# Designing a nanobody against an HTH cro/C1-type domain-containing protein

Target, an HTH cro/C1-type domain-containing protein: MSKKTIKVSELPTFDPARYLRDDKDIAAYLTQVIEDGDFSELAQALGVAARARGMTQIAETTGIGRESLYKALRAGASPRFDTIAKVCKALGVRLVVQAKHPA

Starting nanobody, numbered sequentially along its chain: QVQLVESGGGLVQPGGSLRLSCAASGRDSSKYIDNWVRQPPGKGLEWVSGITSKHARTTYADSVEGRFTIIRDNDKKMVYLQMTSLKTEDTAVYYCARTKPYRGTFDYEGQGTQVTVSS

Backbone model:
Amino acid sequence: MSKKTIKVSELPTFDPARYLRDDKDIAAYLTQVIEDGDFSELAQALGVAARARGMTQIAETTGIGRESLYKALRAGASPRFDTIAKVCKALGVRLVVQAKHPA
Amino acid sequence: QVQLVESGGGLVQPGGSLRLSCAASGRDSSKYIDNWVRQPPGKGLEWVSGITSKHARTTYADSVEGRFTIIRDNDKKMVYLQMTSLKTEDTAVYYCARTKPYRGTFDYEGQGTQVTVSS
């Protein structure tokens, strides 16, 4: 009997923003994106988290224009790291680096 | 490592109700969520509903919200999908899956449980 492995985030109708109610959820979500080794998705994942919190609120907190945030956080975008850091701070989360072996 | 077994499918008329069951033989549900996914005839899988183990948050695809309810019974180690107001578009094979929250993978094997909504 053949076994198939499916990534839940690739299923139609799945929206991770629906699970992101507080800072702990957002931190866990972003950590999973980074741990999956898929940094190309990070901009989009930040966009999902920002949408869950409210894009207007994130724009006000970061001082970044709302149109600029939408462009920086869409799929395939390559935002500057200082943009990433500002958005994370506005989301109430902190980026940290860990040694790979205990991960 | 967790074996999930679906049951409770059948033939039902539009507007009808049905409850799907998923028996989880594994133990450690604290780190995972339970999902229902479905595969309509001739189409790929789509996500239907999920319930977290830690805060019992429930989520639903837009097409089923208000009609389906996901329920977990930790004592019986069962997850249910209570379906009401069924439509022909709900016809599919339904699978349950346990994944890490938000993102993760699941393996599916076995045959799921067939739900057919037809007049």

All structures and outcomes here are computed predictions, not measurements, and real binding may differ.

## Design 1

Q: What does Pro101→Gln do for the binder?

A: Predicted affinity is essentially unchanged. Proline and glutamine both only graze target Gln32, and the starting nanobody remains the parent sequence.

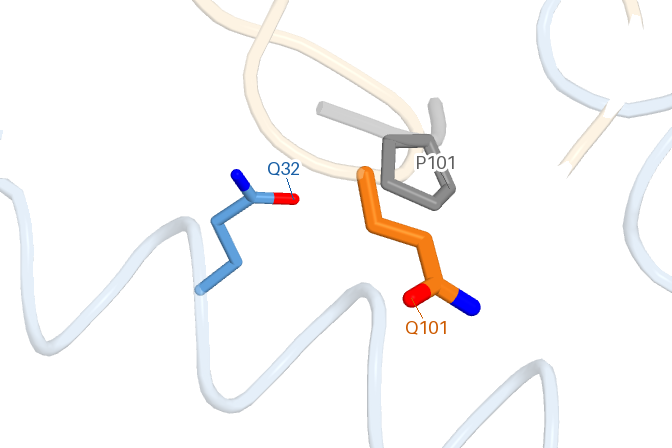
Pro101→Gln beside target Gln32, with the old side chain in gray, the new one in orange and the target in blue. Dashes in these pictures mark polar contacts in a single prediction; the text follows the consensus of the predictions, so the two can differ.

## Design 2

Q: How does the binder respond to Thr105→Asn?

A: The substitution is predicted to be harmless, but is not kept. Threonine lies against target Thr5, Ile6 and Lys7, whereas asparagine retains only Thr5. A new salt bridge from binder Lys100 to target Asp36 may offset the loss.

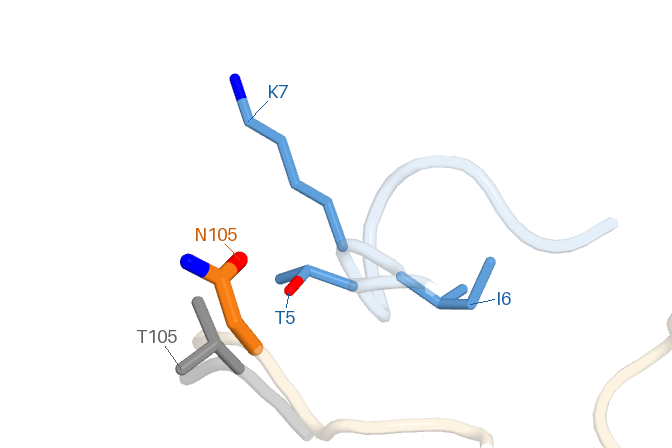
Thr105→Asn with target Thr5, Ile6 and Lys7.

## Design 3

Q: What if two binder side chains shrink, through Ile33→Val and Tyr102→Ala?

A: Predicted affinity holds about level, so the parent sequence stays. Valine, like isoleucine, rests on target Tyr19. Alanine touches only target Val33, giving up tyrosine's hydrogen bond to Asp25 and its packing against Tyr19, Leu20, Asp25, Ala28 and Tyr29. Binder His55 newly meets target Lys24. The tyrosine may contribute less than its contacts suggest.

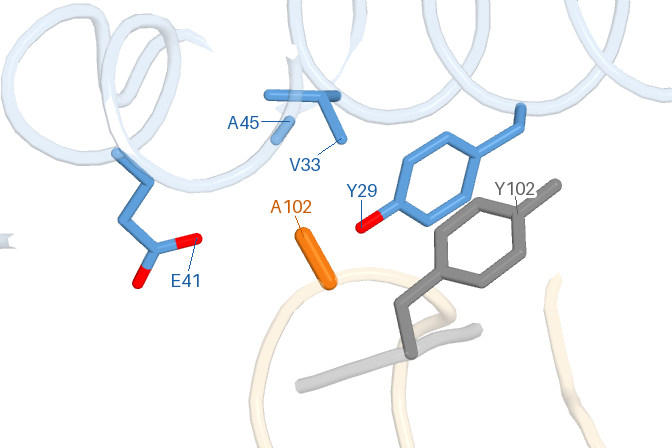
Tyr102→Ala with target Tyr29, Val33, Glu41 and Ala45, the old binder overlaid on the new pose.

## Design 4

Q: What follows from pairing Thr59→Ile with Arg103→Trp?

A: The pair is predicted to be harmless, and neither is adopted. Binder Thr59 contacts target Arg18 and hydrogen-bonds to Tyr19. Binder Arg103 forms salt bridges with target Asp36 and Glu41, but sits near the like charge of Lys7. The variant cannot be placed reliably, so contacts do not explain the tolerance.

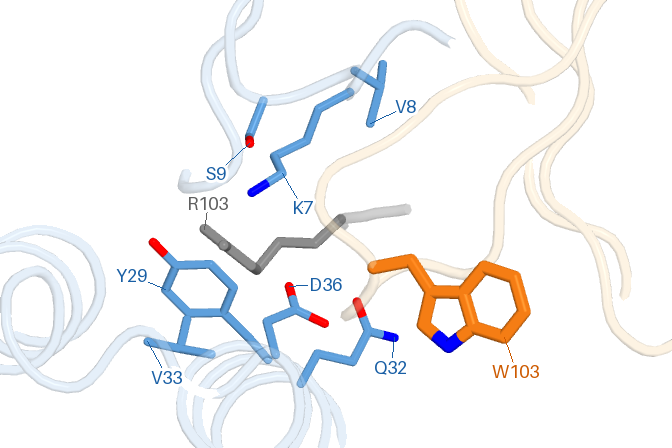
Arg103→Trp overlaid on the earlier pose, with target residues including Lys7, Tyr29, Gln32 and Asp36.

## Design 5

Q: How do Tyr102→Asn and Gly104→Asp fare together?

A: Predicted affinity increases, and this becomes the parent sequence. Binder Asn102 leaves tyrosine's site around target Tyr19 and Tyr29, hydrogen-bonds to the side chain and backbone of target Glu41, and lies against Gln44 and Ala45. Binder Asp104 keeps glycine's backbone hydrogen bond with target Val8, while binder Ser53 gains a hydrogen bond to target Gln32.

A small amide plausibly suits this polar stretch of helix, but neither substitution can be credited alone.

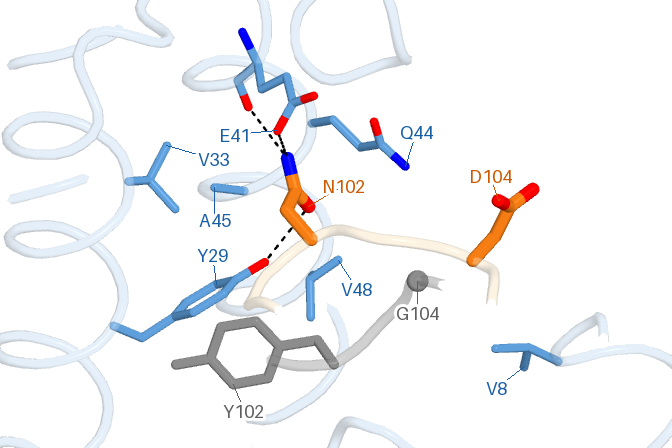
Tyr102→Asn and Gly104→Asp with target residues including Val8, Glu41, Gln44 and Ala45, the old binder overlaid on the new pose.

## Design 6

Q: What does Arg57→Thr do to this parent sequence?

A: It is predicted to be harmful and is dropped. Binder Arg57 forms salt bridges with target Asp22 and Asp25, despite lying against the positive Arg21. The variant has no dependable pose, but a short, neutral side chain cannot supply those bridges.

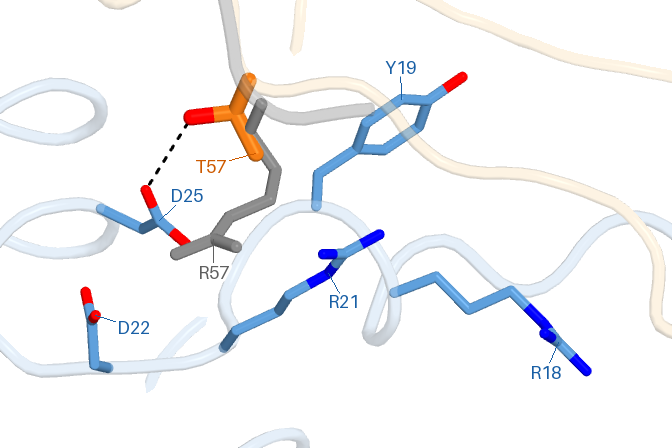
Arg57→Thr with target Arg18, Tyr19, Arg21, Asp22 and Asp25.

## Design 7

Q: What about a hydrophobic side chain there, with Arg57→Ile?

A: Predicted affinity decreases, so arginine stays. Isoleucine's placement is uncertain. It would remove any repulsion from target Arg21, but leaving the target's aspartates without their partner probably costs more.

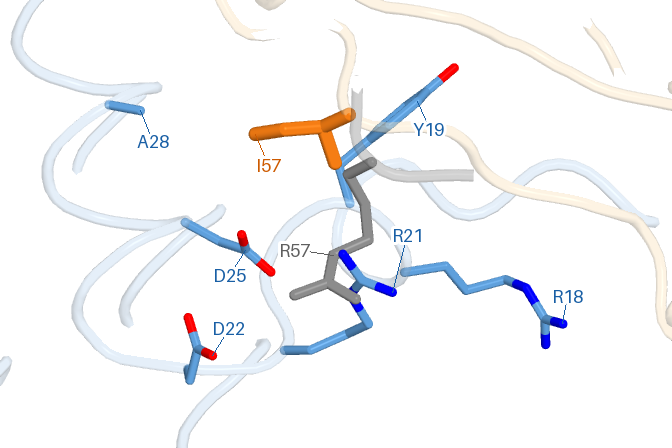
Arg57→Ile with target residues including Arg21, Asp22, Asp25 and Ala28.

## Design 8

Q: What comes of lengthening a polar side chain with Ser30→Gln?

A: The change is predicted to be harmless and is not carried forward. Serine scarcely reaches target Gln32, while glutamine makes a backbone-mediated hydrogen bond with it. An added hydrogen bond need not bring a net gain.

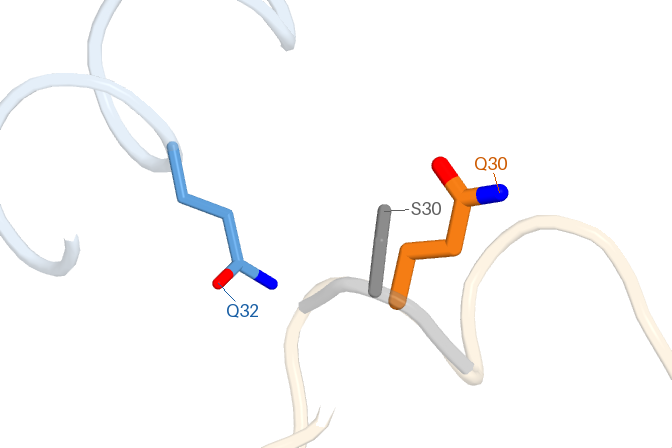
Ser30→Gln with target Gln32, the old binder overlaid on the new pose.

## Design 9

Q: Where do Thr52→Arg and Phe106→Leu take the binder?

A: Together they are predicted to be harmful, and both are discarded. Binder Thr52 rests on target Tyr19. Binder Phe106 pairs its backbone with target Ile6 and nestles among Ile6, Val8, Leu11 and Phe14. Arginine may crowd the first site, or leucine underfill the second, but no reliable pose emerges and their effects cannot be separated.

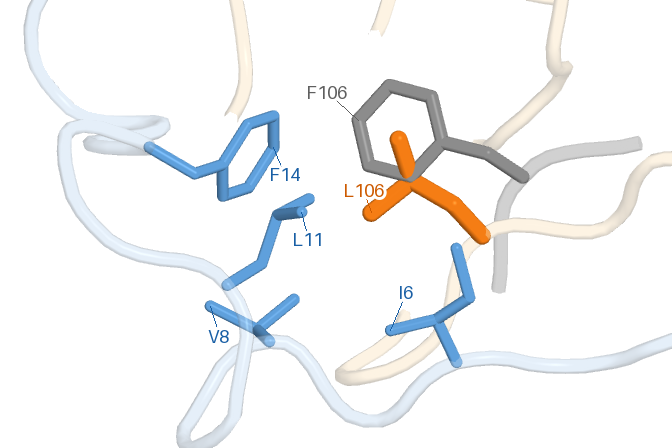
Phe106→Leu with target Ile6, Val8, Leu11 and Phe14.

## Design 10

Q: What happens with Arg57→Lys, which keeps the positive charge?

A: Predicted affinity decreases, and the parent sequence stands. The lysine variant is not placed with confidence, but charge alone appears insufficient. Arginine's longer reach and broad guanidinium group may be what engages target Asp22 and Asp25 together.

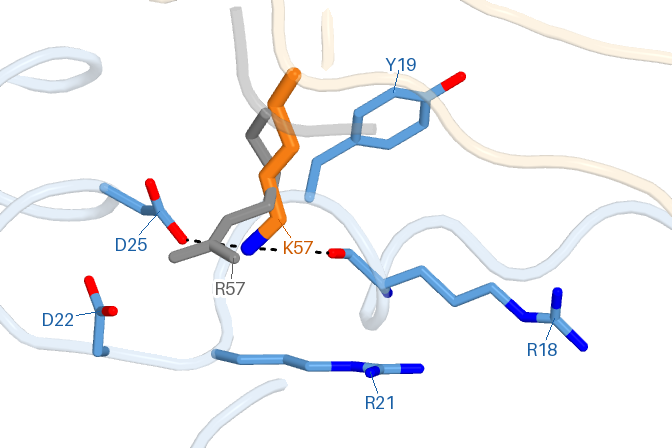
Arg57→Lys with target Arg18, Tyr19, Arg21, Asp22 and Asp25.

## Design 11

Q: How does Pro101→Leu affect the binder?

A: It is predicted to be helpful and joins the parent sequence. Proline by now lies against target Tyr29 and Gln32, whereas leucine reaches Pro16, Tyr19, Leu20 and Tyr29. Covering this largely hydrophobic patch probably explains the gain, which polar glutamine did not deliver in the starting sequence.

Binder Trp47 also gains a hydrogen bond to target Tyr19, and binder Tyr108 meets target Thr5. In exchange, binder Arg103 loses its salt bridge to target Glu41, and binder Phe106 its packing against target Ile6.

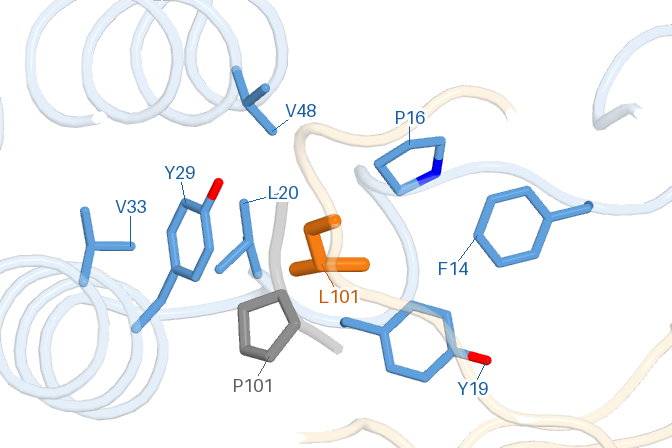
Pro101→Leu with target residues including Pro16, Tyr19, Leu20 and Tyr29.

## Design 12

Q: What does a negative charge do, introduced by Thr105→Glu?

A: Predicted affinity barely moves, and threonine stays. Glutamate keeps threonine's contact with target Lys7 and adds Thr5, but forms no salt bridge with the lysine.

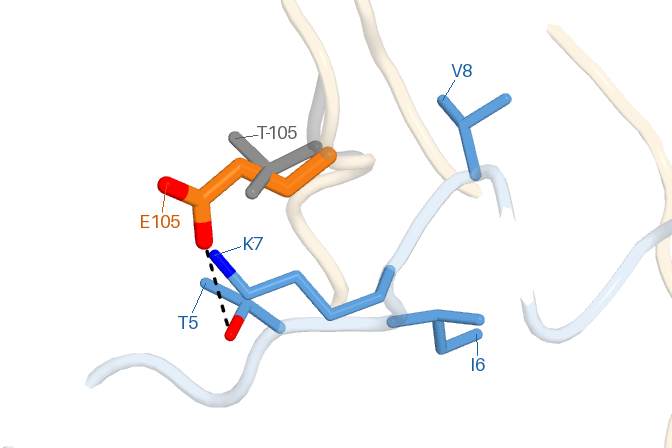
Thr105→Glu with target Thr5, Ile6, Lys7 and Val8.

## Design 13

Q: What if two aromatic rings arrive, through Gly50→Tyr and Arg57→Trp?

A: Predicted affinity decreases sharply, and neither is kept. Binder Gly50 only brushes target Tyr19, and there may be no room for a ring. Tryptophan cannot replace arginine's salt bridges to target Asp22 and Asp25. Either could be responsible, and the variant's pose is too uncertain to interpret.

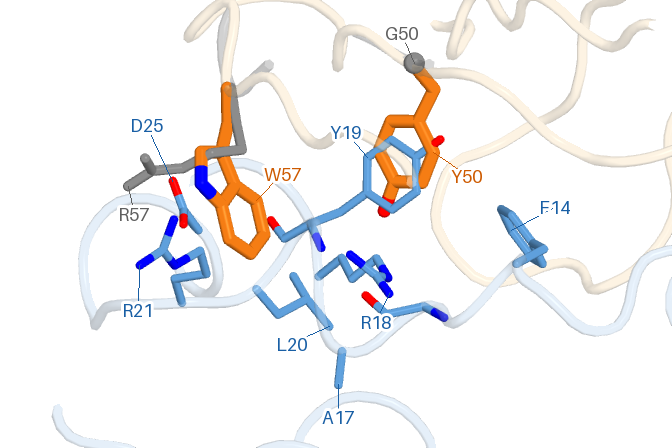
Gly50→Tyr and Arg57→Trp overlaid on the earlier pose, with target residues including Phe14, Tyr19, Arg21 and Asp25.

## Design 14

Q: What is the effect of removing a side chain with His55→Gly?

A: Predicted affinity increases, giving a new parent sequence. Histidine lies against target Lys24, Asp25 and Ala28 and hydrogen-bonds to Asp25. Glycine makes no lasting contact, and binder Lys54 loses its salt bridge to target Glu35.

These losses do not explain the gain. Glycine might relax the loop, or leave target Asp25 freer for binder Arg57, but both ideas are conjecture.

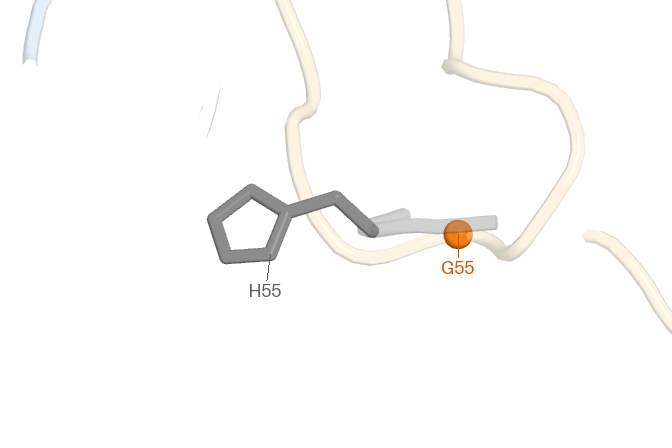
His55→Gly, the old binder overlaid on the new pose, with no target residue near enough to draw.

## Design 15

Q: With Gly55 and Leu101 now in the binder, how does Arg57→Thr fare?

A: It is predicted to be very harmful and is rejected. Threonine hydrogen-bonds to target Asp25, but loses arginine's salt bridges and its packing against Tyr19, Arg21 and Asp25. Target Tyr19 also trades a hydrogen bond with binder Trp47 for one with binder Thr59. A neutral hydrogen bond seems a poor substitute for arginine's interactions.

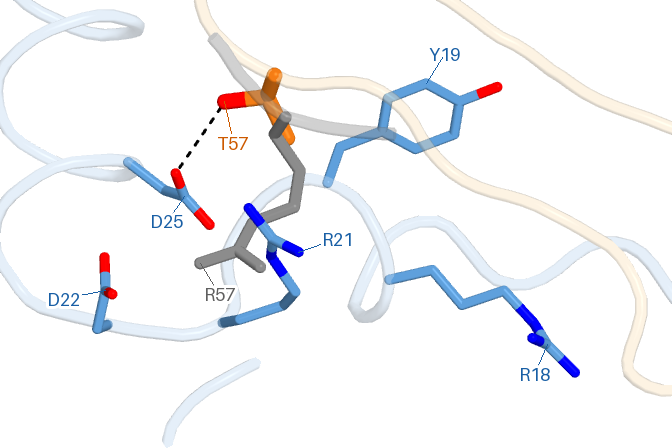
Arg57→Thr with target Arg18, Tyr19, Arg21, Asp22 and Asp25.

## Design 16

Q: What results when Ser30→Glu accompanies Arg57→Thr?

A: Predicted affinity decreases steeply, leaving the parent sequence in place. Binder Ser30 has no stable target contact, and glutamate merely skims target Gln32. Binder Thr57 touches target Tyr19 and hydrogen-bonds to Asp25, without salt bridges. Given the previous design, losing arginine is the likely cause.

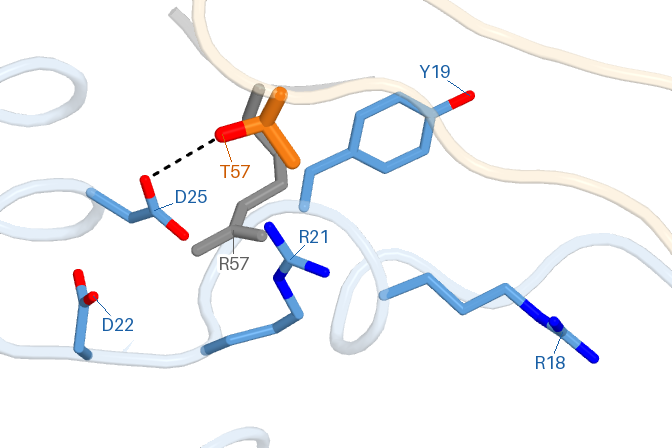
Arg57→Thr among target Arg18, Tyr19, Arg21, Asp22 and Asp25.

## Design 17

Q: What does Thr52→Leu do on its own?

A: It is predicted to be strongly harmful, so threonine stays. Threonine sits against target Tyr19, which leucine hardly touches despite its greater size. Binder Asn35 loses its hydrogen bond to that tyrosine, and binder Trp47 loses its backbone hydrogen bond to target Thr13 and its contact with Arg18.

New contacts link binder Ile33, Trp47 and Lys100 to target Phe14, Leu11 and Glu41, respectively. The larger side chain seems to shift the interface into a poorer fit.

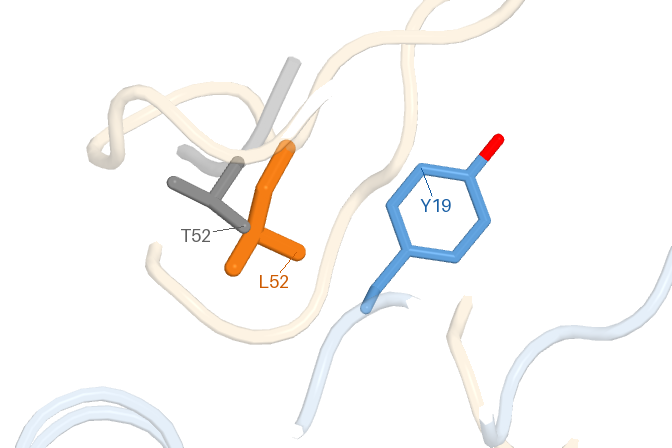
Thr52→Leu with target Tyr19.

## What this target wants from a binder

The best sequence is that of design 14: QVQLVESGGGLVQPGGSLRLSCAASGRDSSKYIDNWVRQPPGKGLEWVSGITSKGARTTYADSVEGRFTIIRDNDKKMVYLQMTSLKTEDTAVYYCARTKLNRDTFDYEGQGTQVTVSS

It carries His55→Gly, Pro101→Leu, Tyr102→Asn and Gly104→Asp. Its predicted affinity is far above that of the starting nanobody, though confidence in the modelled interface is moderate.

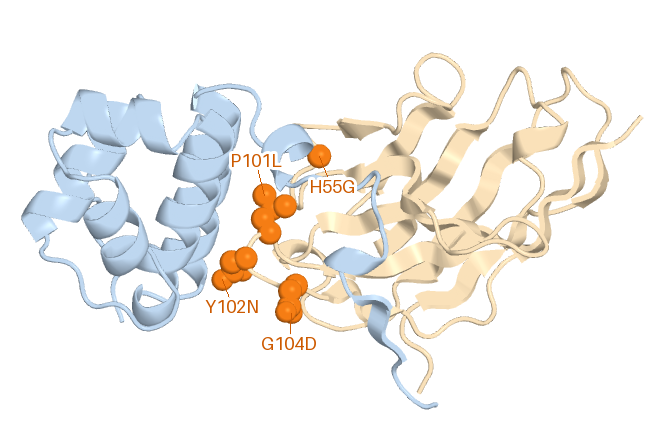
The final complex, with the target in pale blue, the binder in pale orange and side chains that differ from the start as orange spheres.

The predictions favor a close fit around target Tyr19. Binder Ile33, Thr52 and Thr59 lie against it, Asn35 and Trp47 hydrogen-bond to it, and a hydrophobic leucine at 101 covers it along with target Pro16, Leu20 and Tyr29. Nearby, they favor arginine specifically at binder position 57, facing target Asp22 and Asp25.

Binder residues 104, 106 and 108 pair through their backbones with target Val8, Ile6 and Lys4, while binder Phe106 sets its ring against target Val8, Leu11 and Phe14. A small polar residue at binder position 102 appears to suit target Glu41 and Gln44, although asparagine's benefit is seen only together with Asp104. Glycine is preferred to histidine at binder position 55, while positions 30 and 105 tolerate the single polar substitutions tried, without benefit.

The predictions argue against replacing binder Arg57, even with lysine, and against enlarging Thr52. Less certainly, since each appears only in a pair of substitutions, they also disfavor bulk at position 50 and a smaller side chain at 106.